Side-chain swaps in an antibody Fv against a heavy-metal-associated domain protein

The target is the heavy-metal-associated domain-containing protein from Staphylococcus auricularis.

Target sequence: MKQTKTIYLEPVKDQTEGEHIETTLTHLIGADRVAFNDNPDEIEIEFDTPMNLNTLEKTVYDLGCTVLY

Starting Fv, with VH and VL each numbered sequentially: VH: EVQLQQSGPELVKPGASVKISCKASGYDFIDKGMNWMKQSPEKSLEWIGEINPKFLRTTDNQKFKAKATLTVDKSSSTAYMQLKSLTSEDSAVYYCARVPFKYWGQGTSVTVSS VL: DIVLTQSPASLAVSLGQRATISCRASESVEYYGNNVLQWYQQKPGQPPKVLIYAATYLQSGVPARFSGSGSGTDFSLNIHPVEEDDIAMYFCQQQKPFPYTFGGGTKLEIK

Modelled complex:
């Protein structure tokens, strides 16, 4: 089922880190759209099976970010 | 509905260049990377590279780095692949495909004849 | 580069029987918790059509007689029962960035 969620994180340090996170997330299977909107601390993600929010949050954590909620 | 429409067939001489287009519709063009594949006459498939239309960043298969150049025109939602210094080994069908690879263009046949 | 080895290269199966196509990867195709292996059907003059994504998920609109199984490095596509419309080339592909790679293909015929 297609879902849209926002992951809240400590702000990314610069544009390069933000680009890296977006690029990594957009290559995850089931991740349809990933964007830092106007805020460096919010990632909007559209996703579908087999992707889930836990995997997305874990991936953000593994990329070195602090996930807040 | 997502559609990828490629430019028509090319018959070219060795040493020439061609530029193949892939016009996207039915989604926001910058949301997904655009990929290019080569299918040889023996029906093998090879990934050439990906361009991220939002950041204009390319990732190339090293085998094709000297052969293919990927670009986009955001205003027309069109991706391009230029193949240079063509030889008979470049004769193939070339596809654009969007991540995830559910959506493919119809293919562009390139024939390099001496 | 992850090498995908398909077997057999060609396969002839009677109508109504089972066809099984193997795809073996030289290393794991697991990427952030998912086996990023896809199966395609390709008929002459057409682009590849996705049948199975993430190794085991049936693509919407694809008949249930297609199924995928496996994990890690060993994967299979099953077609049961085989119908005449299934005459085609079949490819596996792994989508672990980068580079993406394809299997060499399997031709399915009806005998």
């Amino acid at each position: 089922m297609k879902q849209t969620k926002t992951i809240y994180l400590e702000p990314v340090k610069d544009q390069t880190e933000g680009e890296h996170i977006e690029t990594t997330l957009t290559h995850l299977i089931g991740a349809d759209r990933v964007a830092f909107n106007d805020n460096p601390d919010e990632i909007e993600i559209e996703f579908d099976t087999p992707m889930n929010l836990n995997t997305l949050e874990k991936t953000v954590y593994d990329l070195g970010c602090t996930v807040l909620y | 509905e997502v559609q990828l429409q490629q430019s028509g067939p090319e018959l070219v001489k060795p040493g020439a260049s061609v530029k193949i287009s892939c016009k996207a519709s039915g989604y926001d063009f910058i949301d997904k990377g655009m990929n290019w594949m080569k299918q040889s006459p023996e029906k093998s498939l090879e990934w050439i590279g990906e361009i991220n239309p939002k950041f204009l960043r390319t990732t190339d298969n090293q085998k094709f780095k000297a052969k293919a150049t990927l670009t986009v025109d955001k205003s027309s939602s069109t991706a391009y692949m230029q193949l240079k210094s063509l030889t008979s080994e470049d004769s193939a069908v070339y596809y654009c495909a969007r991540v995830p690879f559910k959506y493919w263009g119809q293919g562009t046949s390139v024939t390099v004849s001496s | 580069d992850i090498v995908l080895t398909q077997s057999p290269a060609s396969l002839a199966v009677s109508l109504g029987q089972r066809a099984t196509i193997s795809c073996r990867a030289s290393e794991s195709v697991e990427y952030y918790g998912n086996n990023v292996l896809q199966w395609y059907q390709q008929k002459p003059g057409q682009p590849p059509k996705v049948l199975i994504y993430a190794a085991t998920y049936l693509q919407s609109g694809v008949p249930a007689r297609f199924s995928g199984s496996g994990s890690g490095t060993d994967f299979s596509l099953n077609i049961h029962p085989v119908e005449e419309d299934d005459i085609a080339m079949y490819f596996c592909q792994q989508q672990k960035p980068f580079p993406y790679t394809f299997g060499g293909g399997t031709k399915l015929e009806i005998k």

All structures and binding effects described here are predicted by computation, and none is measured in a laboratory.

Trial 1 makes the swap VH Asp31Tyr in CDR-H1, where the aspartate rests against target Arg33. The swap is predicted to be beneficial, and this design becomes the running best. The tyrosine keeps that contact, adds a hydrogen bond to Arg33 and reaches target Ala35. Its ring probably covers more of this strand while its hydroxyl offers a polar partner.

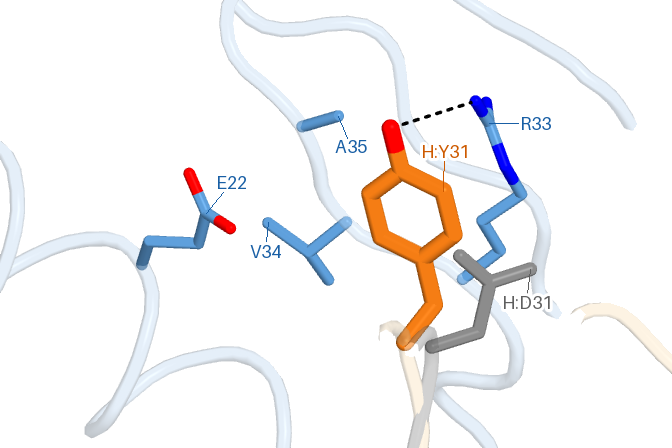
VH Asp31Tyr, with the old side chain in gray, the new one in orange, and target Glu22, Arg33, Val34 and Ala35 in blue. Here and below, any dashes link polar atoms that lie close in one sampled model; the text follows the consensus of the predictions, so the two can differ.

Trial 2 tries VL Asn34Phe in CDR-L1, where the asparagine touches target Ile29 and Pro50. The predicted effect is neutral, so the running best stands. Phenylalanine extends to target Met51, but CDR-L2 loses contacts with target Thr49 and Pro50, which may cancel the gain.

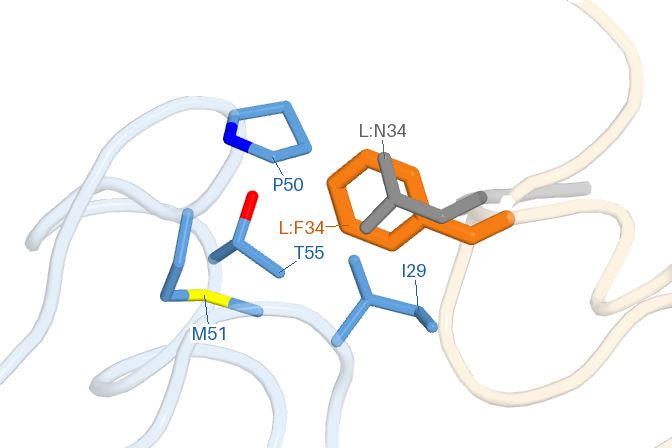
VL Asn34Phe beside target Ile29, Pro50, Met51 and Thr55.

Trial 3 is VL Pro97Gly, replacing a CDR-L3 proline that lies against target His27. This variant is expected to be a weaker binder and is dropped. Glycine makes no lasting target contact, and losing the ring likely removes both a packing surface and a restraint on the loop.

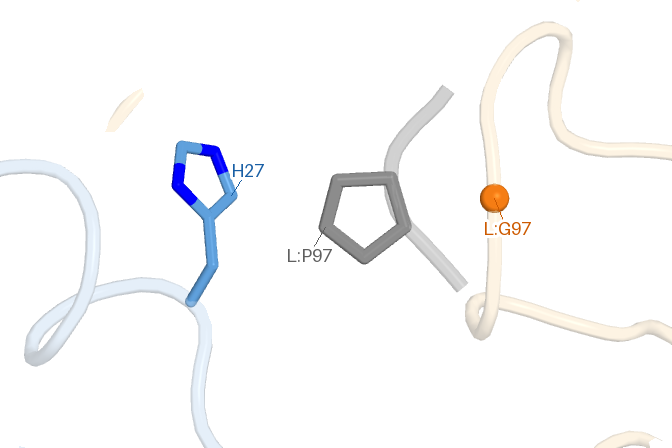
VL Pro97Gly with target His27.

Trial 4 combines VH Pro100Asn and VH Lys102Asp in CDR-H3 with VL Gln95Leu in CDR-L3. None of the old residues touches the target consistently. The combination is predicted to be beneficial, and all three swaps carry forward. VH Asn100 grazes target Thr26 through Ile29, while the other two still make no steady contact. Nearby, VH Val99 now meets target His27, and VL Tyr100 hydrogen-bonds to it. The loops may settle differently around the histidine, but no single swap can take the credit.

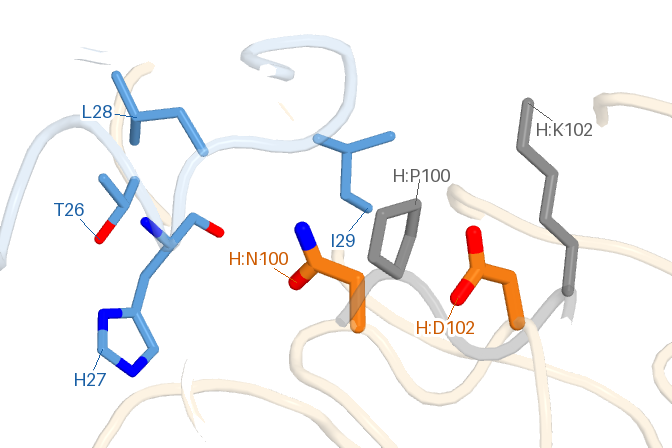
VH Pro100Asn and VH Lys102Asp with target Thr26, His27, Leu28 and Ile29.

Trial 5 returns to the proline against target His27 with VL Pro97Lys. A much weaker binder is expected, and the proline stays. Lysine finds no stable partner, and VL Phe98 and VL Tyr100 both lose their hold on His27. Together with the glycine result, this suggests that proline's compact, rigid shape organizes the loop.

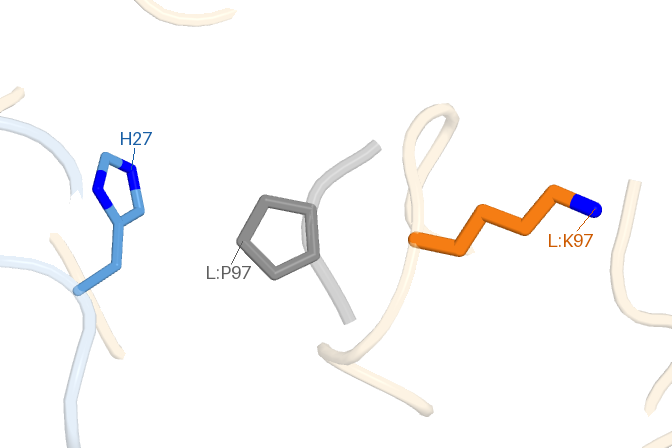
VL Pro97Lys with target His27.

Trial 6 makes VL Tyr100Met in CDR-L3, replacing the tyrosine that hydrogen-bonds to target His27. It is predicted to be neutral and is not kept. Methionine only brushes His27, and VL Phe98 loses its contact there too. The tyrosine's hydrogen bond therefore appears dispensable.

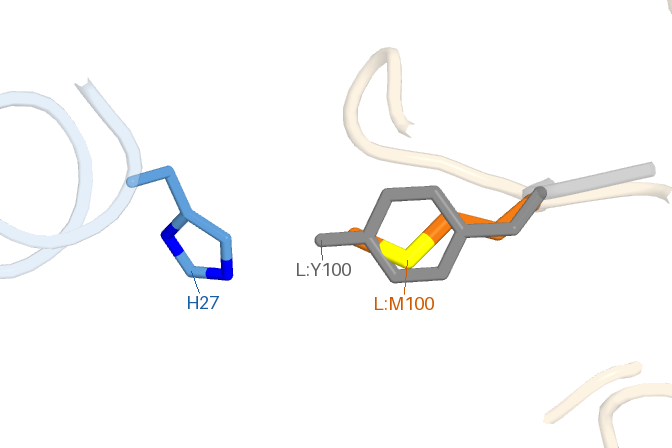
VL Tyr100Met with target His27.

Trial 7 pairs VH Tyr31Glu with VH Lys32Arg in CDR-H1. The tyrosine hydrogen-bonds to target Arg33, and the lysine holds target Asp32 through a salt bridge and a backbone hydrogen bond. The pair is predicted to be strongly deleterious and is discarded. Glutamate still touches Arg33 but loses the hydrogen bond and sits near the like charge of target Glu22. Arginine keeps the backbone bond without the salt bridge. Charge repulsion and the lost polar contacts could both contribute.

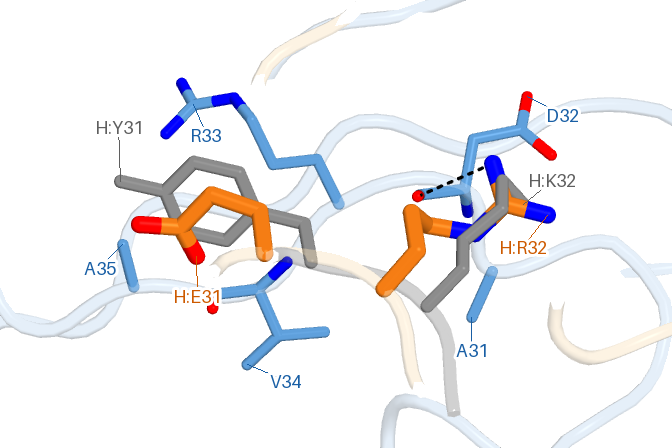
VH Tyr31Glu and VH Lys32Arg alongside target Ala31 through Ala35.

Trial 8 tries VL Tyr32Trp in CDR-L1, where tyrosine sits against target Thr24, Leu28 and Thr59. The result is expected to be a weaker binder, so tyrosine remains. Tryptophan keeps those contacts and adds target Asp62 and Leu63. The contacts do not explain the decline, though the bulkier ring may fit awkwardly against the helices.

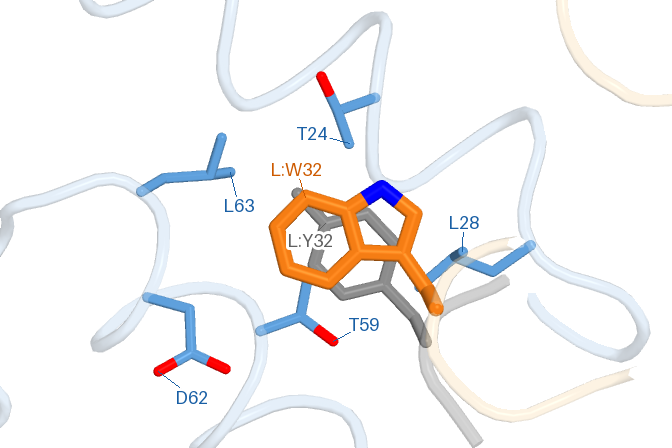
VL Tyr32Trp with target Thr24, Leu28, Thr59, Asp62 and Leu63.

Trial 9 combines VL Tyr32Arg, VL Ala54Phe and VL Phe98Gly, one in each VL CDR. The tyrosine contacts target Thr24, Leu28 and Thr59, the alanine skims target Ile29, and the phenylalanine leans on target His27. The set is predicted to be deleterious and is left behind. VL Phe54 presses against Ile29, but the arginine makes only glancing contacts, the glycine makes no steady ones, and VL Pro97 slips off His27. Lost aromatic packing is a plausible cause, although the swaps are not separated here.

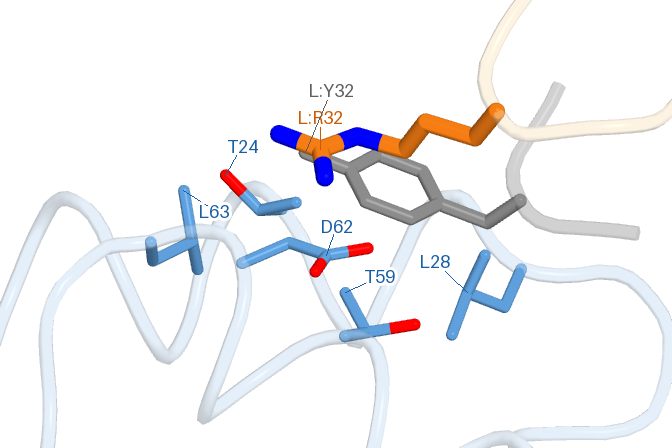
VL Tyr32Arg with target Thr24, Leu28, Thr59, Asp62 and Leu63.

Trial 10 brings together VH Tyr31Glu, VH Asp102Leu and VL Pro97Ile. The tyrosine bonds to target Arg33, the aspartate has no regular target partner, and the proline touches target His27. This design is expected to be a far weaker binder, and the running best is unchanged. The Fv cannot be placed reliably on the target, so its new contacts are unknown. Trials 3, 5 and 7 cast suspicion on the swaps at VH 31 and VL 97.

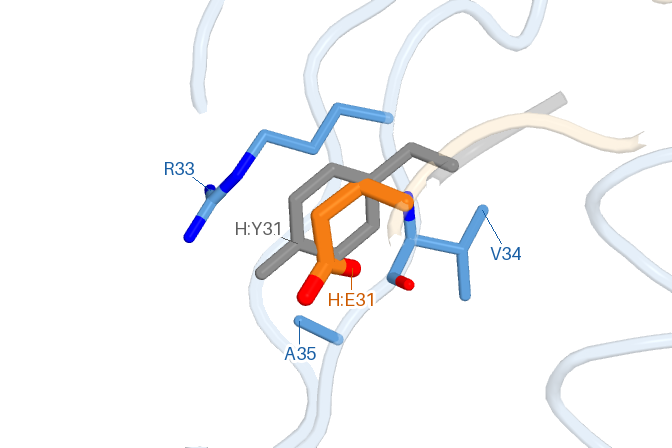
VH Tyr31Glu with target Arg33, Val34 and Ala35.

Trial 11 pairs VH Phe55Tyr in CDR-H2 with the framework swap VL Tyr53Thr. The phenylalanine lies along target Glu19 and Glu22, and the VL tyrosine covers target Ile29 and Pro50. Together they are predicted to be neutral, and neither is adopted. VH Tyr55 adds a hydrogen bond to Glu22 and VH Asn100 bonds to the target backbone, while the small threonine hardly reaches Ile29. Polar gains may be offset by lost packing.

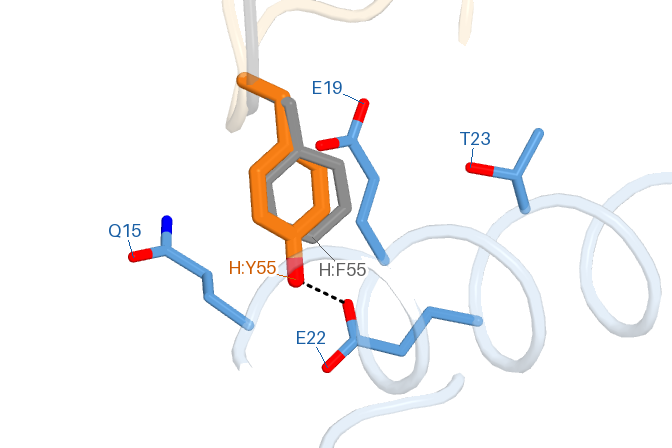
VH Phe55Tyr with target Gln15, Glu19, Glu22 and Thr23.

Trial 12 makes VL Pro99Arg at a CDR-L3 position with no persistent target contact. A stronger binder is expected, and it becomes the running best. The arginine makes no steady contact either. However, VL Tyr31 now touches target His27 and VL Phe98 reaches target Thr23, while VL Tyr100 loses its hydrogen bond. The benefit is probably indirect, perhaps through a change in loop shape.

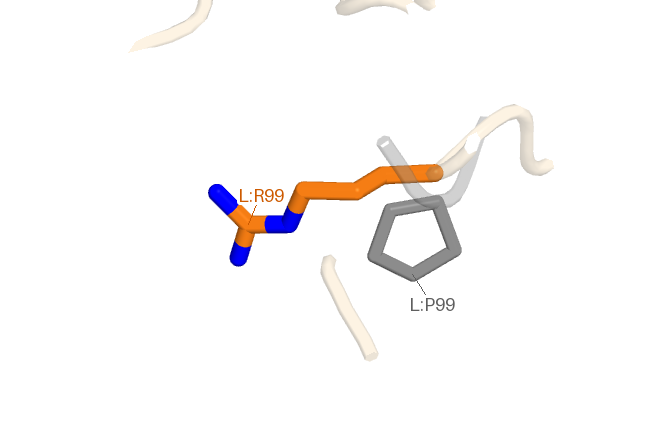
VL Pro99Arg, with no target residue near enough to be drawn.

Trial 13 combines VH Phe55Tyr with VL Asn34Phe. The VH phenylalanine rests on target Glu19 and Glu22, while the VL asparagine by now has no stable contact. The pair is predicted to be beneficial and joins the running best. VH Tyr55 hydrogen-bonds to Glu22, and VL Phe34 covers the nonpolar target residues Ile29, Pro50 and Met51. VL Tyr31 also bonds to the backbone of target Thr24, VL Ala54 meets Ile29, and VL Tyr100 regains its bond to target His27. Both swaps appear earlier in neutral trials, so their value seems to depend on the surrounding sequence.

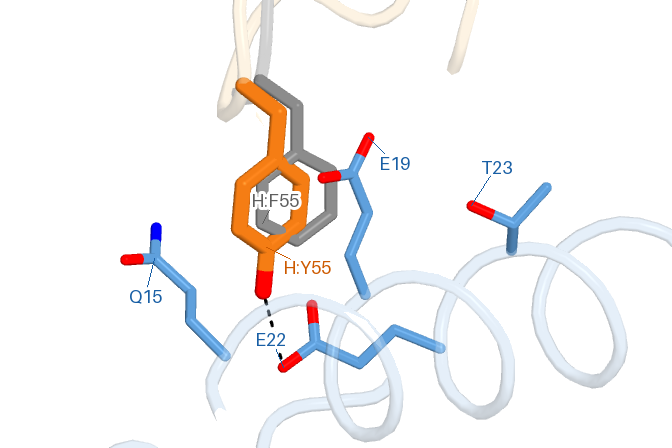
VH Phe55Tyr beside target Gln15, Glu19, Glu22 and Thr23.

Trial 14 makes VL Tyr32Arg alone, replacing the ring against target Thr24, Leu28 and Thr59. Predicted binding is about the same, and tyrosine is retained. Arginine touches the same residues, probably using its long aliphatic stem in place of the ring, although VL Tyr31 and VL Tyr100 lose their hydrogen bonds. This points toward the other swaps in trial 9, with the caveat that the background differs.

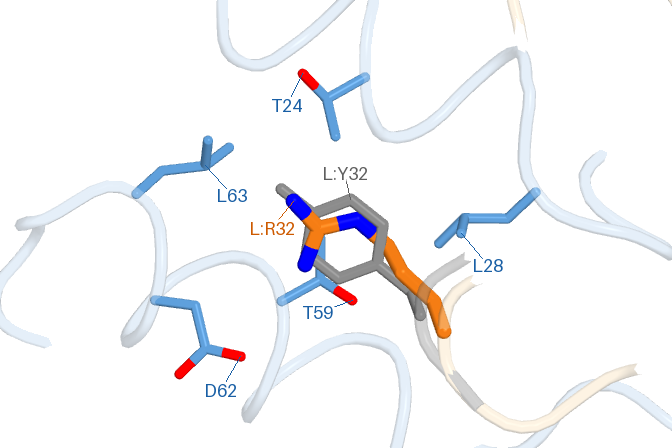
VL Tyr32Arg beside target Thr24, Leu28, Thr59, Asp62 and Leu63.

Trial 15 pairs VH Tyr55Phe with VL Tyr31Phe in CDR-L1. The tyrosines hydrogen-bond to target Glu22 and the backbone of target Thr24, respectively. The change is predicted to be neutral, and the running best holds. Both bonds disappear, but the VH ring stays on target Glu19 and Glu22, and the VL ring on target His27 and Leu28. The rings apparently matter more than their hydroxyls.

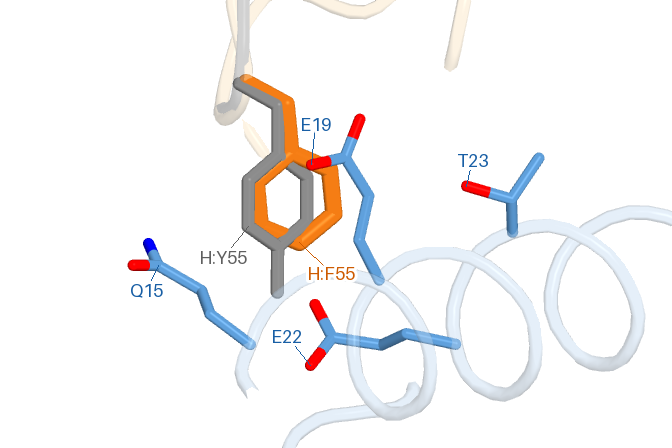
VH Tyr55Phe with target Gln15, Glu19, Glu22 and Thr23.

The overall best is the design from trial 13. It carries Asp31Tyr, Phe55Tyr, Pro100Asn and Lys102Asp in VH, and Asn34Phe, Gln95Leu and Pro99Arg in VL. It is expected to be a much stronger binder than the starting Fv, and its interface is modelled with confidence.

Final sequence: VH: EVQLQQSGPELVKPGASVKISCKASGYDFIYKGMNWMKQSPEKSLEWIGEINPKYLRTTDNQKFKAKATLTVDKSSSTAYMQLKSLTSEDSAVYYCARVNFDYWGQGTSVTVSS VL: DIVLTQSPASLAVSLGQRATISCRASESVEYYGFNVLQWYQQKPGQPPKVLIYAATYLQSGVPARFSGSGSGTDFSLNIHPVEEDDIAMYFCQQLKPFRYTFGGGTKLEIK

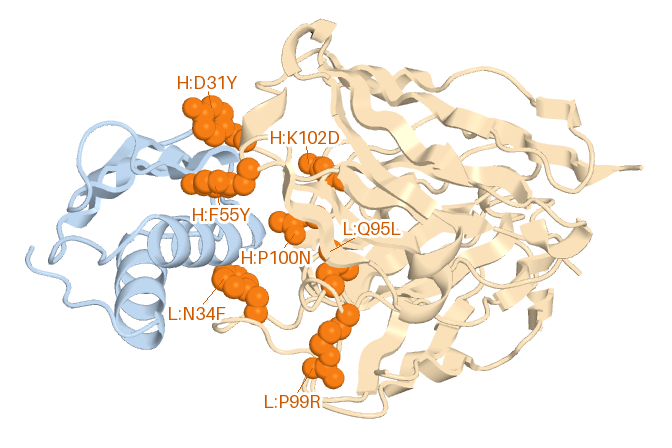
The final complex, with the target in pale blue, the binder in pale orange and the side chains that differ from the start as orange spheres.

The predictions favor a binder that surrounds target His27, here with a hydrogen bond from VH Glu50 and packing from VH Val99, VL Tyr31, VL Pro97 and VL Phe98. Proline at VL 97 is the clearest preference, whereas VL 100 tolerates methionine. Loop positions with little direct contact also count, as arginine at VL 99 suggests.

Toward the target's charged residues, the favored design places tyrosine at VH 31 against Arg33 and either tyrosine or phenylalanine at VH 55. VH Lys32, Lys54 and Arg57 pair with target Asp32, Glu22 and Glu19, respectively, though none of these salt bridges is tested alone. The nonpolar target patch of Ile29, Pro50 and Met51 is met by hydrophobic and aromatic side chains, including VL Phe34, Val36, Tyr53 and Tyr57. VL 32 accepts tyrosine or arginine.

The predictions argue against replacing VL Pro97 and against tryptophan at VL 32. On the less direct evidence of combined swaps, they also disfavor glutamate at VH 31, giving up the VH Lys32 salt bridge and removing the ring of VL Phe98.